# Designing a nanobody against a Falkowbacteria endonuclease

The target is an endonuclease from Candidatus Falkowbacteria, or possibly one domain of it.

Target sequence: MTERQNLGQRGEMLAKKYLQKNNYKIIATNYRIKRQEIDIIAKYKAKIIFVEVKTRVISVASQEENPLTARQTNNLKLAALSYCHENKISLETVQLDLIIILADTKKNLAELKHYRDIF

Starting nanobody, numbered sequentially along the chain: QVQLQESGGGLVQPGGSLTLSCAASGYTGIPFAMGWFRQAPGKENEGVAAIDLIDGSTTYADSVKGRFTISRDNAKDTVYLRMNSLKPEDTAIYYCASGGRNSLSPDDWTYWGQGTQVTVSS

Predicted complex (target, then binder):
Amino acid sequence: MTERQNLGQRGEMLAKKYLQKNNYKIIATNYRIKRQEIDIIAKYKAKIIFVEVKTRVISVASQEENPLTARQTNNLKLAALSYCHENKISLETVQLDLIIILADTKKNLAELKHYRDIF
Amino acid sequence: QVQLQESGGGLVQPGGSLTLSCAASGYTGIPFAMGWFRQAPGKENEGVAAIDLIDGSTTYADSVKGRFTISRDNAKDTVYLRMNSLKPEDTAIYYCASGGRNSLSPDDWTYWGQGTQVTVSS
């Protein structure tokens, strides 16, 4: 496993722990539907939350936030629609979120930014 | 300002058990690891156990393997050191450490608690 793949996996673990700590119920992780993958599916109050997780290293790389590309955003929307269709979930109860994990290898810390309902 | 608070130390007979706890606060992010170190009078600070707070992997000093267990509370920023089958040579001040990585080297750690005394004696 490459260092970048290992960091991404650790970032997804952090995102899952963050959501659980904030009273989200995790339904699935790395859920495959059609030809797409949803990083985290969670339930919060009456909503189903589809979460994309991005992990970046600060100590060496740019401090810029890297939002999803238009293609990645569209693929996530299509995956969410397919999930809702297969599970008979109303689209009005769906939310798409982004979590960015910023790993600081100099301070041995990870920072997390949670952008709710941004798609 | 990161703060580490140890508790659970005390006097115990040989063969006894203690559980130390360390509560961490004041982080602006999620620390990668926490660890336990100890220093007996006249000896160097030595690593006892460390845990990676992200993947849960652990490292132990050979002198404590099979007797000590480091663990964490998933709901809190707290780590524990369960010490079983205690021996007189385990007598030391035990320190919690953070701001490092899964390592038994004191130099790899940035933040330290004040320590809690563990005394194993008849």

Every structure and binding effect here is computed, not measured.

## CDR3 and the target's loop

Q: The binder's G100, in CDR3, grazes target N108. Is G100T predicted to bind more strongly or more weakly than its parent, the starting design?

A: Much more weakly. The design has no reliable pose, perhaps because a branched side chain needs more room than this site offers.

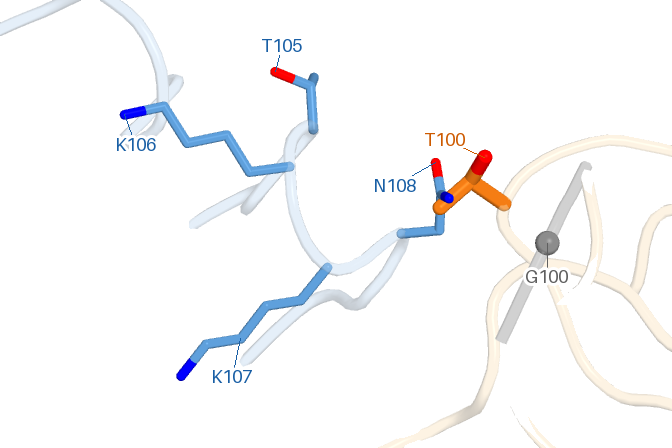
G100T near target T105 to N108, with the old side chain gray, the new one orange and target residues blue. Throughout, dashed lines are the polar contacts of just the one model drawn; the discussion ignores those that don't recur across predictions.

Q: Does G100N, at the same spot beside target N108, compromise predicted binding?

A: Yes, and its placement is uncertain too. Glycine's small size or backbone freedom may be what matters.

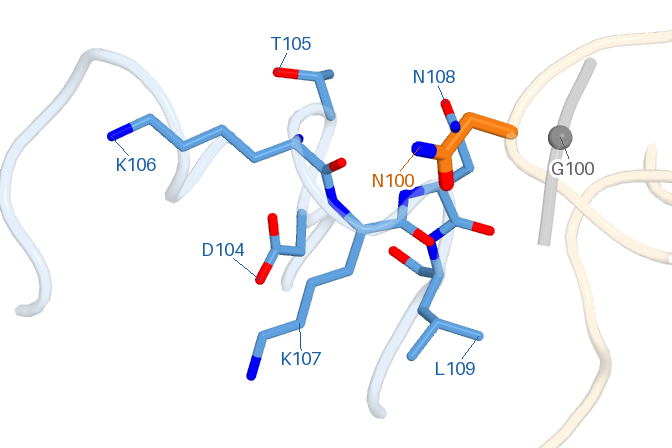
G100N beside target D104 to L109.

## CDR1 and CDR2 against helix and strand

Q: The binder's D52, in CDR2, forms a salt bridge with target R10. What affinity change is expected for D52N?

A: A large decrease, with no dependable pose. Asparagine keeps the shape but drops the charge, suggesting that attraction to the arginine matters here.

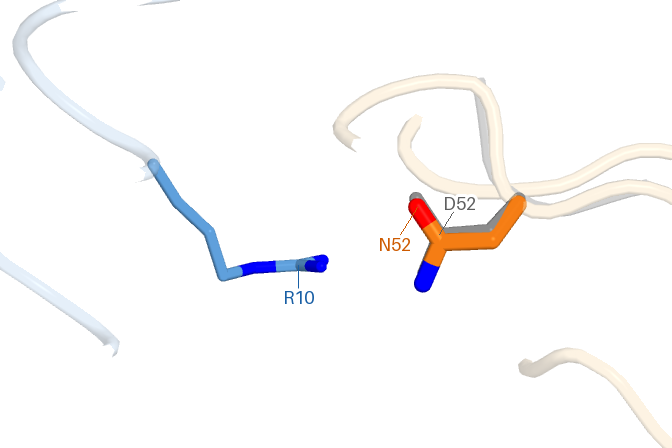
D52N with target R10.

Q: The binder's F32, in CDR1, lies against target N108, L109 and A110 and shares a backbone hydrogen bond with N108, which G100 also brushes. Is F32D with G100M modelled as a stronger binder or a weaker one?

A: A far weaker one, lacking a clear pose. Losing the ring or crowding position 100 could be responsible, and this design cannot separate the two.

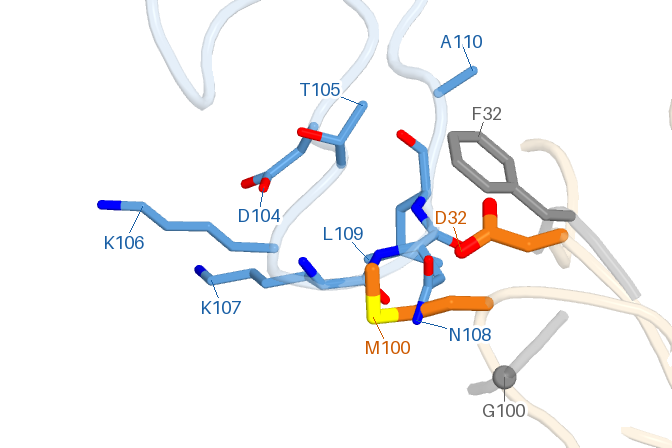
F32D and G100M near target D104 to A110.

Q: The binder's L53, in CDR2, only just reaches target K17. Does L53F hurt predicted binding?

A: Yes, and the pose becomes doubtful. So faint an original contact does not explain the loss.

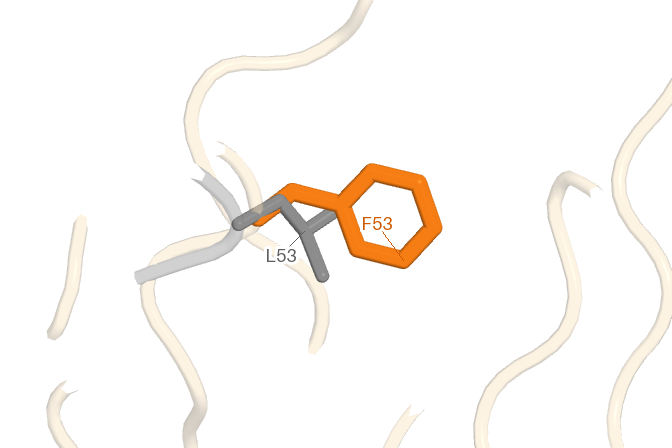
L53F, with no target residue close enough to draw.

Q: The binder's P31, in CDR1, rests on target L109. How is affinity expected to change with P31A?

A: It falls, and no convincing pose emerges. Proline may both cover the leucine and stiffen CDR1 in ways alanine cannot.

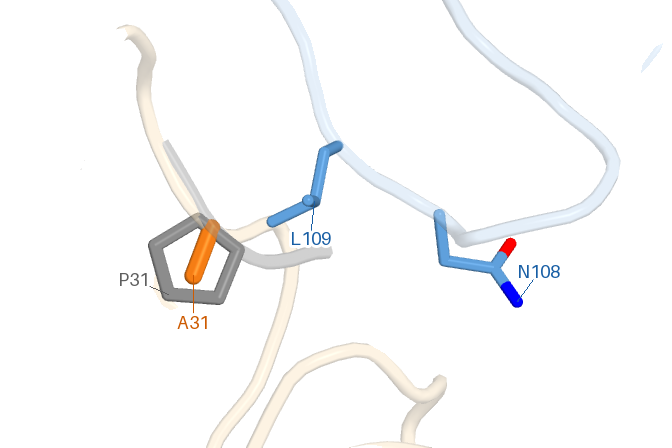
P31A with target N108 and L109.

Q: F32S by itself removes the binder's ring from target N108, L109 and A110. Does the prediction make it stronger or weaker than the parent?

A: Much weaker, with the placement unresolved. Serine can still offer a backbone hydrogen bond, so the missing ring is the likely cause.

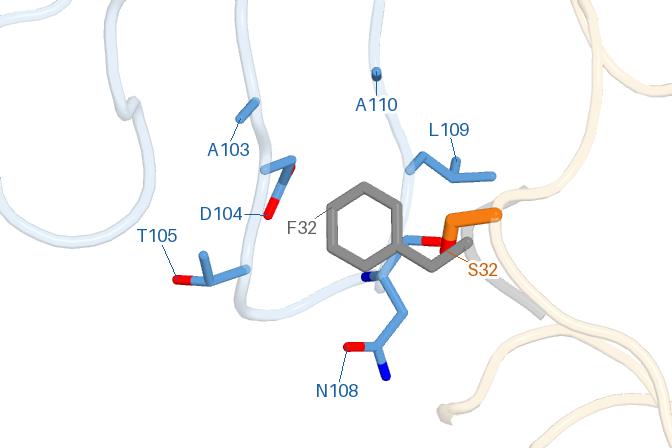
F32S among target A103 to T105 and N108 to A110.

Q: The binder's Y27, in CDR1, also leans on target L109. Does Y27G compromise modelled binding?

A: No, it stays about the same. Glycine makes no lasting contact, so the tyrosine seems to add little in this pose. The parent is kept, with Y27.

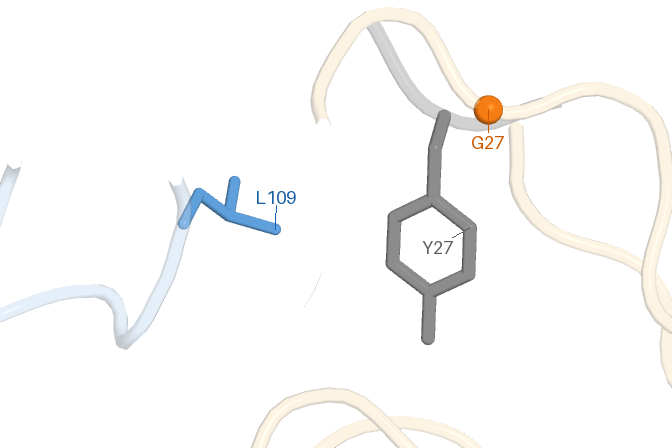
Y27G with target L109.

Q: The binder's G29, in CDR1, skims the target strand at L109, A110 and E111. What is the expected effect of G29Y on affinity?

A: A decrease, and the design cannot be placed with confidence. Tyrosine may be too bulky so near the strand.

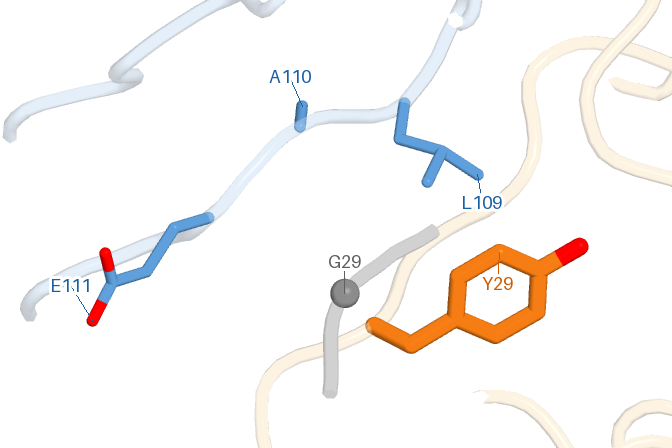
G29Y beside target L109, A110 and E111.

Q: F32Q puts a longer polar side chain where the binder's ring meets target N108 to A110. Is predicted binding stronger or weaker?

A: Weaker, with an uncertain pose. Glutamine costs less than serine did, perhaps because it fills more of the space.

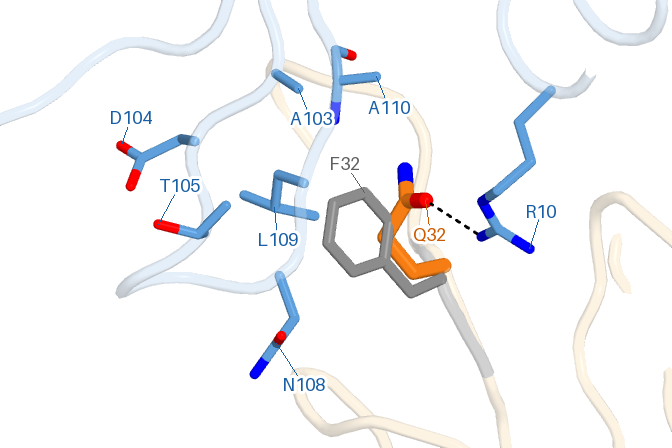
F32Q with target R10, A103 to T105 and N108 to A110.

Q: D52Y swaps the binder's salt-bridge partner for target R10 for an aromatic residue. Does predicted binding suffer?

A: Yes, severely, and no trustworthy pose remains. Tyrosine and asparagine differ in size but both lack the negative charge, which points again to the salt bridge.

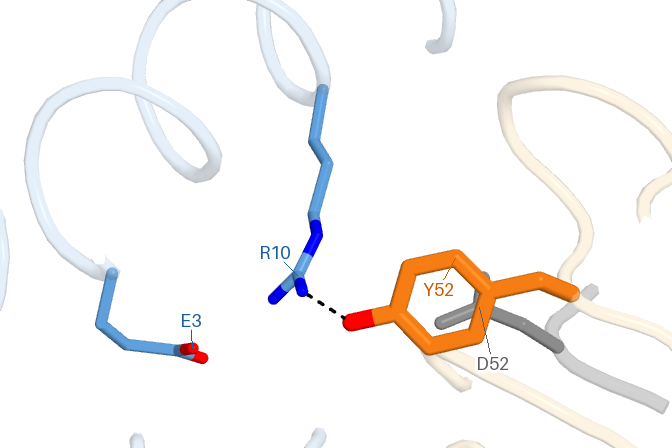
D52Y with target E3 and R10.

Q: F32M offers a flexible hydrophobic side chain in place of the binder's ring on target N108 to A110. What affinity change is expected?

A: A drop, again without a firm pose. Taken with serine and glutamine, this suggests the site prefers a broad, flat ring, and that hydrophobicity alone is not enough.

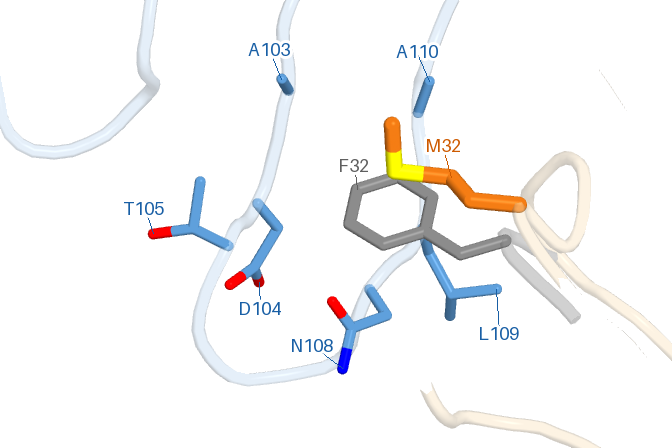
F32M among target A103 to T105 and N108 to A110.

Q: The binder's I54, in CDR2, sits against target R10 and L14, and its backbone hydrogen-bonds to K17. Is I54L computed to be stronger or weaker?

A: Weaker, and its placement is unclear. The two residues are isomers, so the fit against this helix may depend on where the side chain branches.

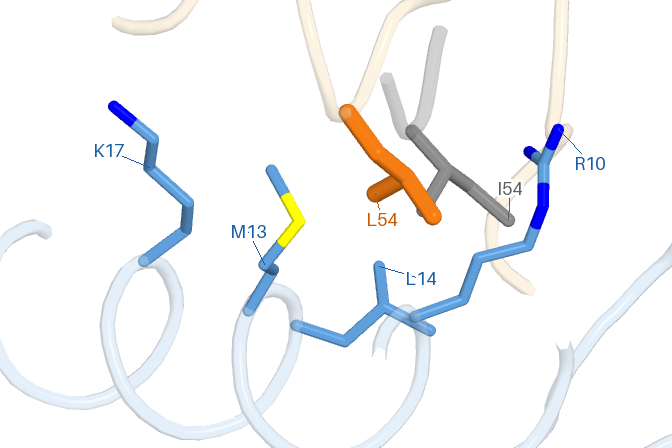
I54L with target R10, M13, L14 and K17.

## Around the target's K107 and L14

Q: The binder's G99, in CDR3, lightly touches target K107 and N108. Does G99A compromise predicted binding?

A: No, it strengthens it. A99 makes a backbone hydrogen bond to target N108 and nestles against L109, while the binder's I54 gains contact with target M13. A methyl group plausibly fills a small gap and steadies CDR3. This design becomes the parent.

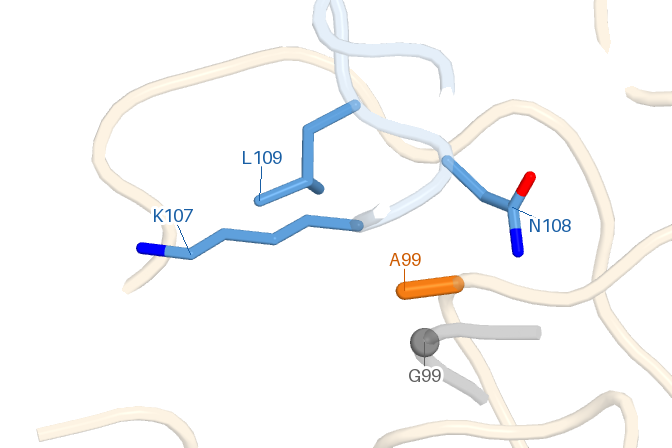
G99A with target K107, N108 and L109.

Q: The binder's I30, in CDR1, contacts target L14 and pairs backbones with target A110. Its T110, in CDR3, grazes target K107. What affinity change is expected from I30F with T110N?

A: An increase. F30 keeps both of isoleucine's contacts, and the binder's N110 lies against target K107 and hydrogen-bonds to the backbones of K106 and K107. The binder's I54 loses touch with target L14. The ring may fill more hydrophobic space and the amide may hold the loop, but neither is tested alone. Both mutations join G99A in the parent.

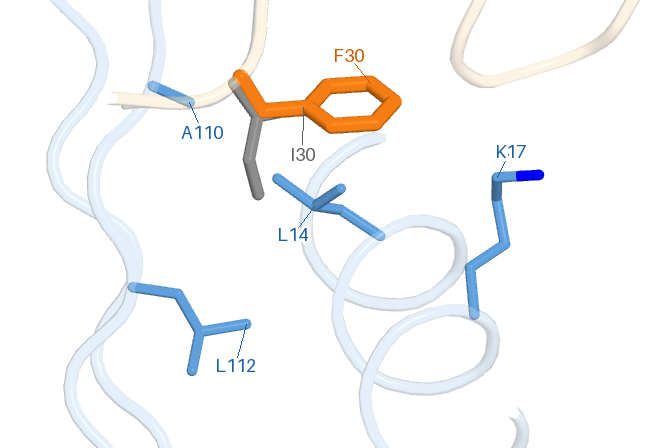
I30F with target L14, K17, A110 and L112.

Q: In this parent, the binder's G100 still brushes target N108. Is G100H predicted to be stronger or weaker?

A: Far weaker, with no credible pose. Every replacement tried here does worse than glycine, consistent with a cramped site or an unusual backbone turn.

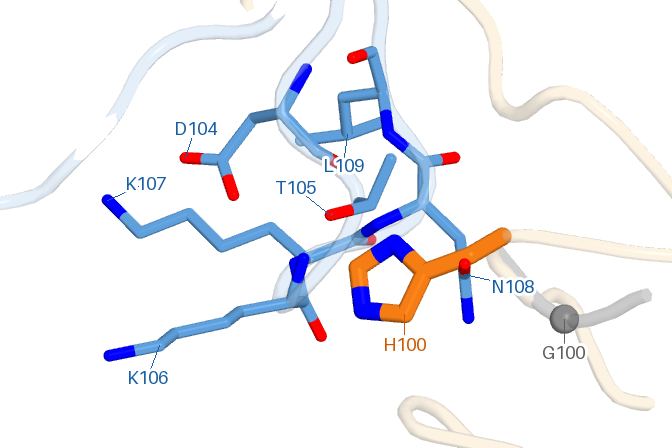
G100H beside target D104 to L109.

## The target's R10 helix and E111 strand

Q: The binder's D55, in CDR2, forms a salt bridge with target R10 and rests on M13. Does D55N impair modelled binding?

A: Yes. N55 keeps the contact with target M13 but loses the salt bridge, so the missing charge is the probable cause.

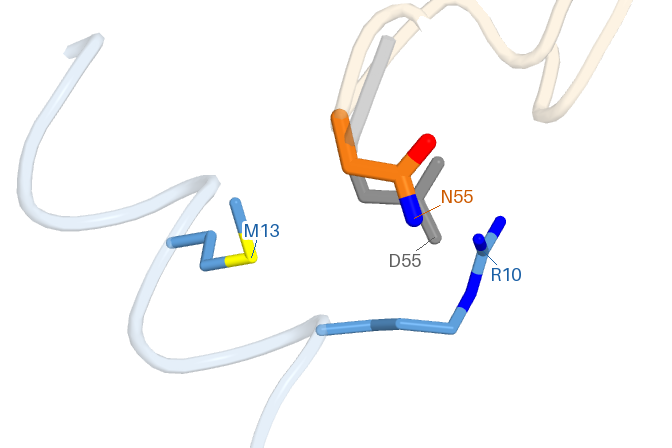
D55N with target R10 and M13.

Q: The binder's G29 now makes only glancing contact with target A110. What is the expected affinity change for G29T?

A: An increase. T29 settles against target E111, and the pose shifts. The binder's G26 gains a backbone hydrogen bond to target K17, and Y27 meets target K17 and Y18. Meanwhile, the binder's P31 leaves target L109, D52 loses its salt bridge with target R10, and I54 no longer lies against that arginine. Compact threonine may fit where tyrosine, tried in an earlier parent, does not, though the gain could owe as much to the whole rearrangement. G29T is kept.

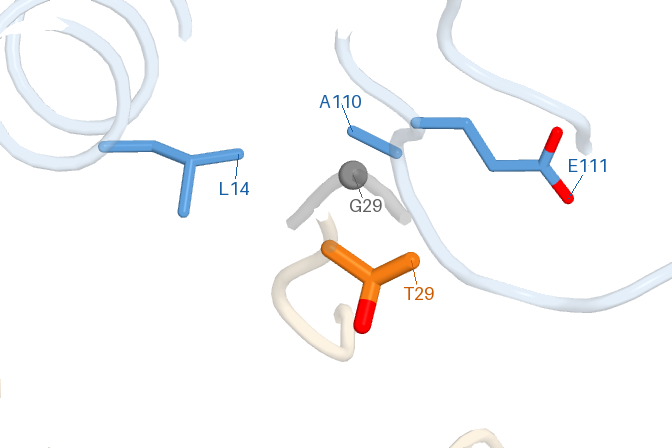
G29T with target L14, A110 and E111, the old binder laid onto the new pose.

## The whole interface

The best design carries G29T, I30F, G99A and T110N. It is predicted to bind far better than the start, and its interface is modelled with confidence.

Final sequence: QVQLQESGGGLVQPGGSLTLSCAASGYTTFPFAMGWFRQAPGKENEGVAAIDLIDGSTTYADSVKGRFTISRDNAKDTVYLRMNSLKPEDTAIYYCASAGRNSLSPDDWNYWGQGTQVTVSS

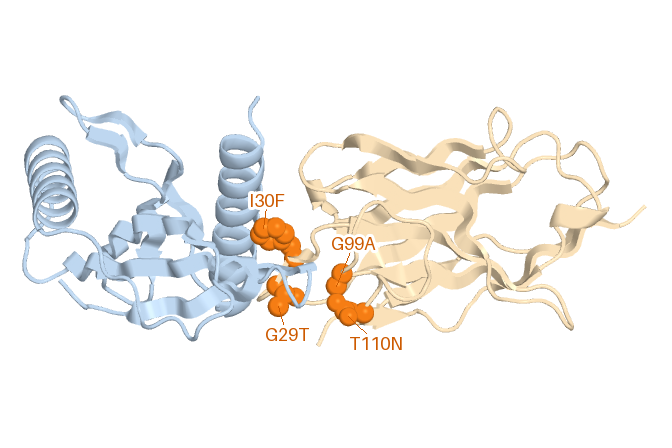
The final complex, with the target pale blue, the binder pale orange and side chains that differ from the start as orange spheres.

The predictions favor an interface led by CDR1, with the binder's T28, F30 and F32 pairing backbones with target L112, A110 and N108 respectively. Two aromatic rings fill out this arrangement. F30 sits among target L7, R10, G11, L14, I101 and A110, while F32 covers target A103 to T105 and N108 to A110. Nearby, a compact threonine at binder position 29 suits target E111. Y27, dispensable in the starting pose, now lies along target K17, Y18 and K21.

The target's basic helix appears to want acidic partners. The binder's D52 and D55 serve target R10 before the shift. Afterward, framework D77 bridges to target R10 and K17, framework N74 rests on R10 and M13, and I54 moves to target N6 and L7. In CDR3, the predictions favor alanine at 99, although it has no clear contact in the final pose, and the binder's N110 offers an amide to the backbone of target K107.

They argue against any side chain at binder position 100, losing the ring at 32, or adding a bulky one at 29 or 53. They also favor keeping P31, I54 and the charges at 52 and 55, with the caution that those positions are tested only before the pose shifts.